Engineer: The target is a protein-tyrosine-phosphatase from Holophagaceae: MLPGRPSSILVLCEGNHCRSPLAEGLLRQALPGVQVASAGLACTEGWGPHPLVVQFMGNHDIDLTRFRSRAFQPAMAEAADLILVMDRDQQAWCASLAPSARDRIHLLGHWLEPARQEIEDPYRKPHDVFIMVYRTIVDAVAAWRTHLLRLPEAP

The starting design is a 94-residue minibinder: MIEEILEEMFEEMMEGAENIDNEKARELFREIVEESRRRIKEEGLTDPAEIFRVLFEVLKEYAEKYPEYINDKVFDELYQIYMKALADYIARLQ

A model of the two together, with the target as the first chain:
């Protein structure tokens, strides 16, 4: 686990359209002074977020209309103090692409109860799955904020 | 004003359908959009999340009924048309 608060966080999901843009916006708001970015492990670059994600972030006064998806590169993982992924498959996937970062890769849902620690892809799923994923990510970000703020600030 | 923006969303979906290669899949998508329009107007829906619920429900119903025409690839193409049109609808509401 981290000895102090991270200066940078990278959030990954598969497409960088639904889960990671949502988590990026919420983390950036929750942790002022921390550089937060997101990327997709298998994404088409230049796409905006899912429209429901844009709407959900409007509820938090977070404007994602300028957001554009970007593909994960190993250098991004090497530059990040903390890497947050949606499930254990993505954890293994990121570690295979950036082995030196393995010990910095954790689940976004790490602090939640076990049934919610892996956050499913809402892409092409019913509306209630989107709502569930959204609520889970809100809770996960809040839990990370609580945990990280207990750590000493970097000197 | 909101009815006009909603109709623009459905028109955008219909325009997207013209890019679908398979003729039967194109016809089915036009039916999907018209059925979605009917349900959305009947329920008086203007909230994007409620609109998405109906759009997805109708698409899913048609995909289950016509799996030979709405396979995984076609479903994804139709879903992407939805995402683009709904994103534009949300932008016009603001």
């Amino acid at each position: 686990m981290l000895p102090g608060r991270p200066s940078s966080i990278l959030v990954l999901c598969e497409g960088n359209h639904c889960r990671s843009p949502l988590a990026e916006g919420l983390l950036r708001q929750a942790l002022p002074g921390v550089q937060v970015a997101s990327a997709g492990l298998a994404c088409t670059e230049g796409w905006g977020p899912h429209p429901l994600v844009v709407q959900f972030m409007g509820n938090h006064d977070i404007d994602l209309t300028r957001f554009r998806s970007r593909a994960f590169q190993p250098a991004m993982a090497e530059a990040a103090d903390l890497i947050l992924v949606m499930d254990r498959d993505q954890q293994a996937w990121c570690a295979s692409l950036a082995p030196s970062a393995r010990d910095r890769i954790h689940l976004l849902g790490h602090w939640l109860e076990p049934a919610r620690q892996e956050i499913e892809d809402p892409y092409r799923k019913p509306h209630d799955v989107f709502i569930m994923v959204y609520r889970t990510i809100v809770d996960a970000v809040a839990a990370w904020r609580t945990h990280l703020l207990r750590l000493p600030e970097a000197p | 004003m909101i009815e006009e923006i909603l109709e623009e969303m459905f028109e955008e979906m219909m325009e997207g359908a013209e890019n679908i290669d398979n003729e039967k899949a194109r016809e089915l998508f036009r039916e999907i959009v018209e059925e979605s329009r009917r349900r959305i107007k009947e329920e008086g829906l203007t909230d994007p999340a409620e609109i998405f619920r109906v759009l997805f429900e109708v698409l899913k119903e048609y995909a289950e009924k016509y799996p030979e025409y709405i396979n995984d690839k076609v479903f994804d193409e139709l879903y992407q048309i939805y995402m683009k049109a709904l994103a534009d609808y949300i932008a016009r509401l603001q």

How does it sit?

Analyst: Its third and fourth helices meet two target stretches, His50 to Gln55 and Tyr123 to His127. These structures and all binding effects, however plausible, are predictions rather than measurements.

Engineer: The first round changes binder phenylalanine 52 to aspartate and tyrosine 79 to phenylalanine. Phe52 rests against target His50, Leu52 and His127; Tyr79 hydrogen-bonds to target His50 and the Arg124 backbone. Will the target be bound less tightly?

Analyst: Yes, far less tightly in the prediction, and no reliable pose emerges. Burying a charge and deleting a bonding hydroxyl could both contribute.

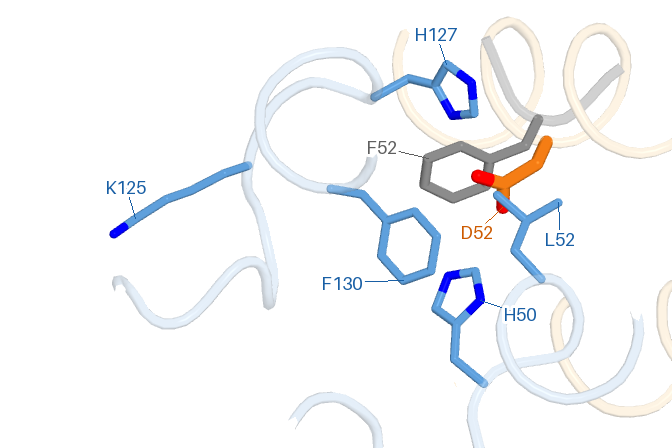
Phenylalanine 52 to aspartate, old side chain gray and new orange, with target residues including His50, Leu52 and His127 in blue. The close-ups each come from a single predicted structure, whose polar contacts are dashed; the text goes by what most predictions agree on, which may be fewer bonds.

Engineer: Suppose the starting design instead takes phenylalanine 52 to tyrosine and alanine 87 to glycine. Ala87 grazes target Pro51. Would it hold more firmly?

Analyst: Yes, more firmly as modelled, making this the incumbent. Tyr52 keeps the ring contacts, reaches target Phe130 and hydrogen-bonds to the target's Lys125 backbone. That may explain the gain, though Gly87, still grazing Pro51, could contribute.

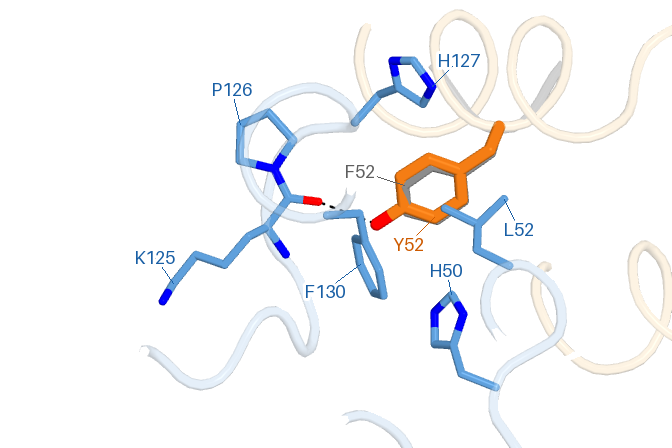
Phenylalanine 52 to tyrosine, with target His50, Leu52, Lys125, His127 and Phe130.

Engineer: Next come alanine 49 to leucine and phenylalanine 56 to histidine. Ala49 brushes target Leu52 and His127; Phe56 lies along target Arg124, Lys125 and Pro126. Does this hurt binding?

Analyst: No, it is predicted to help, and both substitutions stay. Leu49 nestles against target Leu52, His127 and Ile131, while His56 hydrogen-bonds to the Arg124 backbone. Fuller packing, the new bond or both may be responsible.

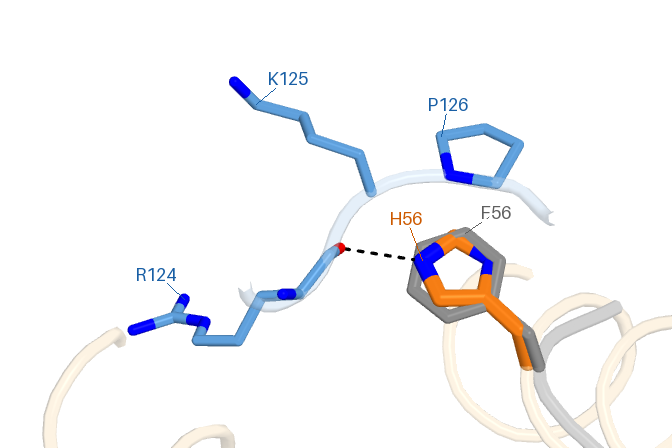
Phenylalanine 56 to histidine, with target Arg124, Lys125 and Pro126.

Engineer: Binder Asp76 hydrogen-bonds to target Tyr123 and forms a salt bridge with Arg124, while Gly87 skims target Pro51. Will binding loosen after aspartate 76 to threonine and glycine 87 to leucine?

Analyst: Yes, predicted binding is much looser, with no dependable pose. Threonine cannot supply the charge that pairs with arginine, a plausible cause, although leucine's bulk may also matter.

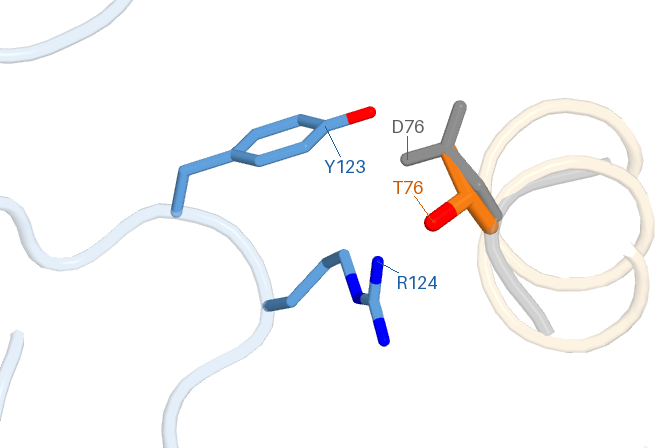
Aspartate 76 to threonine, overlaid on the earlier pose, with target Tyr123 and Arg124.

Engineer: Binder Tyr52 and Tyr79 both touch target His50 and bond to the target's backbone. Would tyrosine 52 to histidine with tyrosine 79 to leucine give a firmer hold?

Analyst: No, the computed hold is far weaker. His52 retains only target Leu52, and Leu79 meets target Tyr123 and Arg124 without hydrogen bonds. The shorter side chains apparently cannot span both stretches.

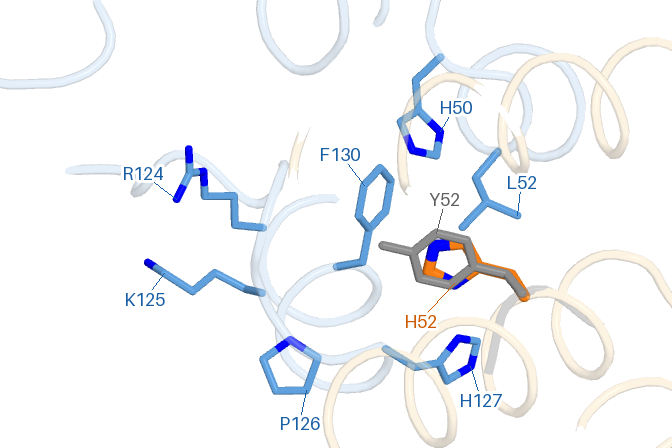
Tyrosine 52 to histidine, with target His50, Leu52, Lys125, His127 and Phe130.

Engineer: Binder Pro48 leans on target Gln55, and Leu49 on target Leu52, His127 and Ile131. Does changing proline 48 to alanine and leucine 49 to alanine hurt?

Analyst: Yes, it hurts predicted binding. Both alanines make only glancing contact, and a hydrogen bond gained between binder Asp47 and target Gln55 seems insufficient to replace the packing.

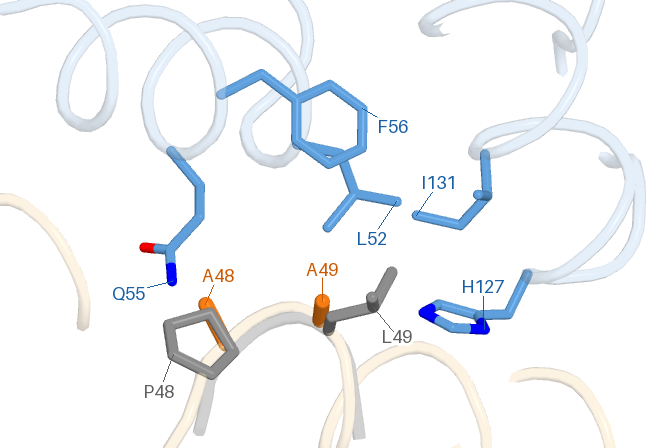
Proline 48 and leucine 49 to alanine, with target Leu52, Gln55, His127 and Ile131.

Engineer: Take leucine 49 to glycine, at that same patch, and aspartate 76 to phenylalanine, at the salt bridge to target Arg124. Will the target be held less tightly?

Analyst: Yes, far less tightly, by prediction. No trustworthy pose remains to explain it, but glycine offers no side chain for packing and phenylalanine no charge.

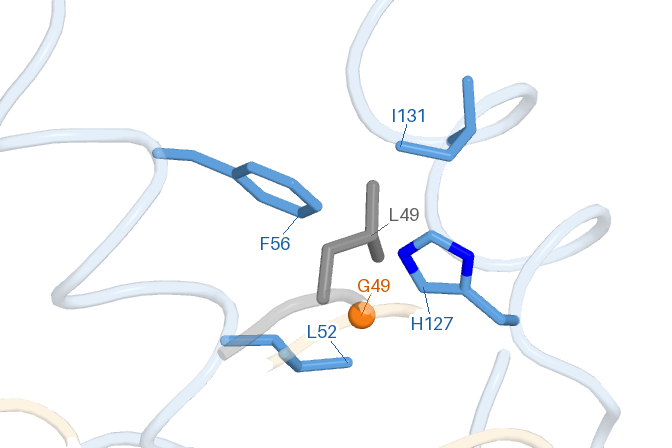
Leucine 49 to glycine, with target Leu52, Phe56, His127 and Ile131.

Engineer: Binder Leu86 and Ile90 both sit against target Pro51. Would leucine 86 to tyrosine and isoleucine 90 to phenylalanine strengthen the grip?

Analyst: No, the modelled grip is much weaker. Tyr86 touches target Pro51 and Leu52, but Phe90 finds no lasting contact. Together, the rings may fit around the proline less well than aliphatic side chains.

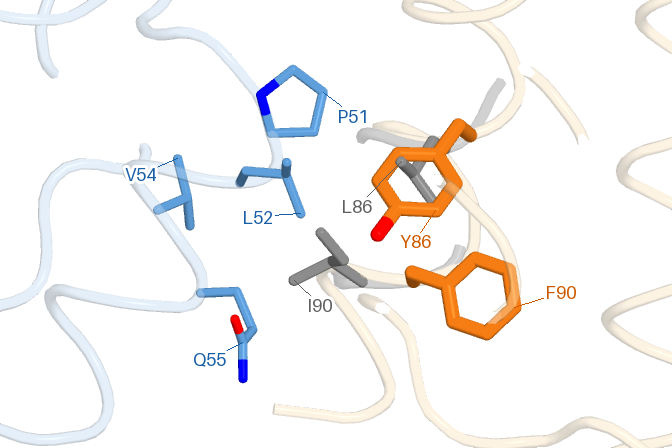
Leucine 86 to tyrosine and isoleucine 90 to phenylalanine, with target Pro51, Leu52, Val54 and Gln55.

Engineer: What about proline 48 to alanine, beside target Gln55, with tyrosine 52 to isoleucine, replacing a ring that spans both target stretches? Does binding suffer?

Analyst: Yes, it is expected to suffer greatly. Ala48 hardly reaches the target, Ile52 touches only target Leu52, and binder Tyr79 loses its backbone hydrogen bond. Tyr52 may therefore help seat its neighbours too.

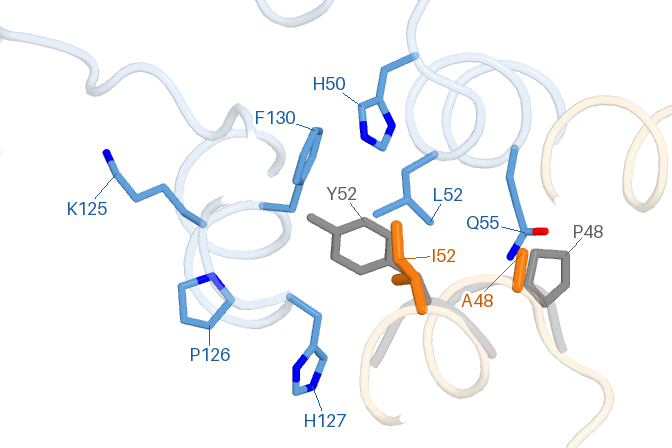
Tyrosine 52 to isoleucine and proline 48 to alanine, with target His50, Leu52, Gln55 and His127.

Engineer: Binder Arg53 contacts target His127, and Ile90 target Pro51. Will arginine 53 to tyrosine and isoleucine 90 to methionine loosen binding?

Analyst: Yes, sharply, in the prediction. Tyr53 hydrogen-bonds to His127 and Met90 adds target Val54, but the pose shifts. Binder Pro48 leaves target Gln55, and Leu49 leaves target His127 and Ile131, losses that probably outweigh the gains.

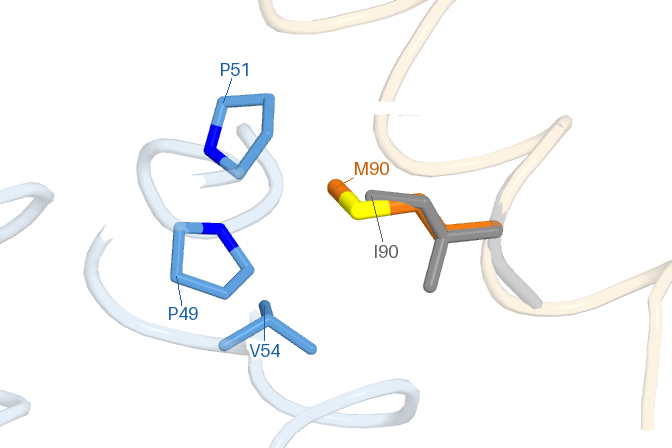
Isoleucine 90 to methionine, the old binder overlaid on the new pose, with target Pro49, Pro51 and Val54.

Engineer: Binder Tyr79 bonds to target His50 and Arg124, and Gln80 rests on target Trp47. Would tyrosine 79 to phenylalanine with glutamine 80 to methionine hold more firmly?

Analyst: No, far less firmly as computed. Met80 still meets Trp47, but Phe79 loses both hydrogen bonds, and neither it nor binder Tyr52 now lies against His50. This suggests the hydroxyl matters, without isolating it.

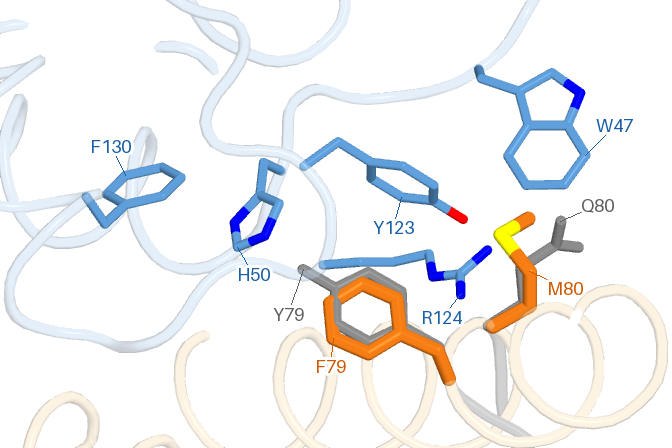
Tyrosine 79 to phenylalanine and glutamine 80 to methionine, with target Trp47, His50, Tyr123 and Arg124.

Engineer: Binder Phe75 presses on target Arg124, which Asp76 pairs with. Do phenylalanine 75 to isoleucine and aspartate 76 to valine hurt?

Analyst: Yes, predicted binding falls steeply, leaving no credible pose. Losing the acid at 76 is again a likely contributor.

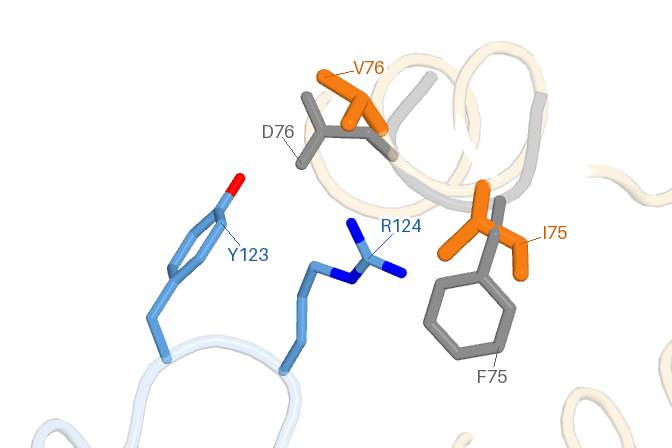
Aspartate 76 to valine and phenylalanine 75 to isoleucine, overlaid on the earlier pose, with target Tyr123 and Arg124.

Engineer: Consider phenylalanine 75 to glutamate, beside that arginine, and tyrosine 82 to leucine, where there is no stable target contact. Will binding be less tight?

Analyst: No, it is predicted to be tighter, and this becomes the incumbent. Glu75 still lies against Arg124 and adds a salt bridge, plausibly helping. Leu82 makes no stable contact either, but could act indirectly.

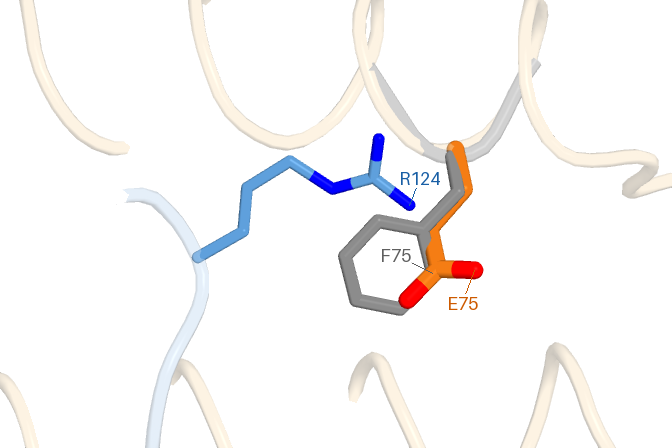
Phenylalanine 75 to glutamate, with target Arg124.

Engineer: Binder His56 bonds to target Arg124's backbone, and Glu75 pairs with its charge. Would histidine 56 to tyrosine and glutamate 75 to phenylalanine hold more firmly?

Analyst: No, about as firmly in the model, so the incumbent stays. Tyr56 keeps histidine's contacts, while Phe75 packs without a salt bridge. Either tyrosine compensates or that bridge matters little; the contacts don't settle it.

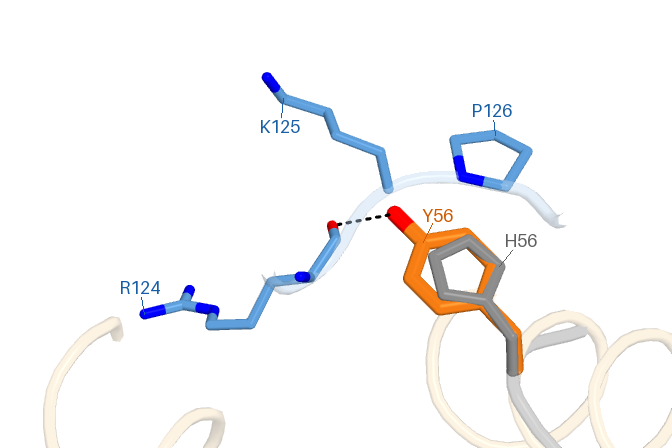
Histidine 56 to tyrosine, with target Arg124, Lys125 and Pro126.

Engineer: This round brings aspartate 76 to phenylalanine and leucine 86 to isoleucine. Asp76 bonds to target Tyr123 and Arg124; Leu86 touches target Pro51. Does that hurt?

Analyst: Yes, it badly hurts predicted binding. Ile86 keeps Pro51, and Phe76 touches both of aspartate's partners but forms neither hydrogen bond nor salt bridge. Packing alone seems a poor replacement.

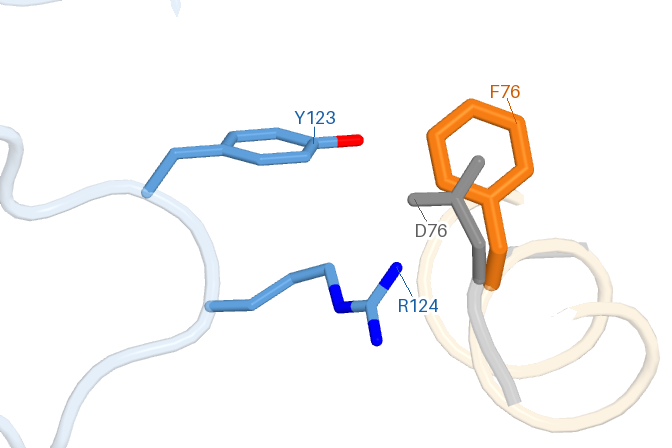
Aspartate 76 to phenylalanine, with target Tyr123 and Arg124.

Engineer: Which design is best overall?

Analyst: The incumbent, predicted to bind far better than the start. It carries alanine 49 to leucine, phenylalanine 52 to tyrosine, phenylalanine 56 to histidine, phenylalanine 75 to glutamate, tyrosine 82 to leucine and alanine 87 to glycine.

Its sequence is: MIEEILEEMFEEMMEGAENIDNEKARELFREIVEESRRRIKEEGLTDPLEIYRVLHEVLKEYAEKYPEYINDKVEDELYQILMKALGDYIARLQ

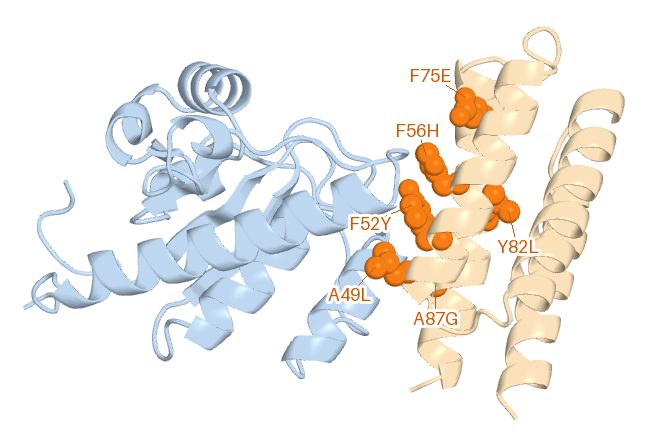
The final complex, target pale blue and binder pale orange, with side chains that differ from the start as orange spheres.

Engineer: What does this target want from a binder?

Analyst: The substitutions come in pairs, so individual roles are inferred. The predictions favor tyrosines at binder positions 52 and 79, spanning both target stretches and bonding to the loop backbone, plus a hydrogen-bonding ring at 56. Around target Arg124 they favor acids, especially binder Asp76, accompanied by Asp72 and, less certainly, Glu75. Nonpolar packing comes from binder Pro48 and Leu49, and from Met83, Leu86 and Ile90 against target Pro51. They disfavor shortening those tyrosines or dropping their hydroxyls, removing the charge at 76, shrinking Leu49, placing rings at both 86 and 90, and gaining contacts at the cost of the established pose.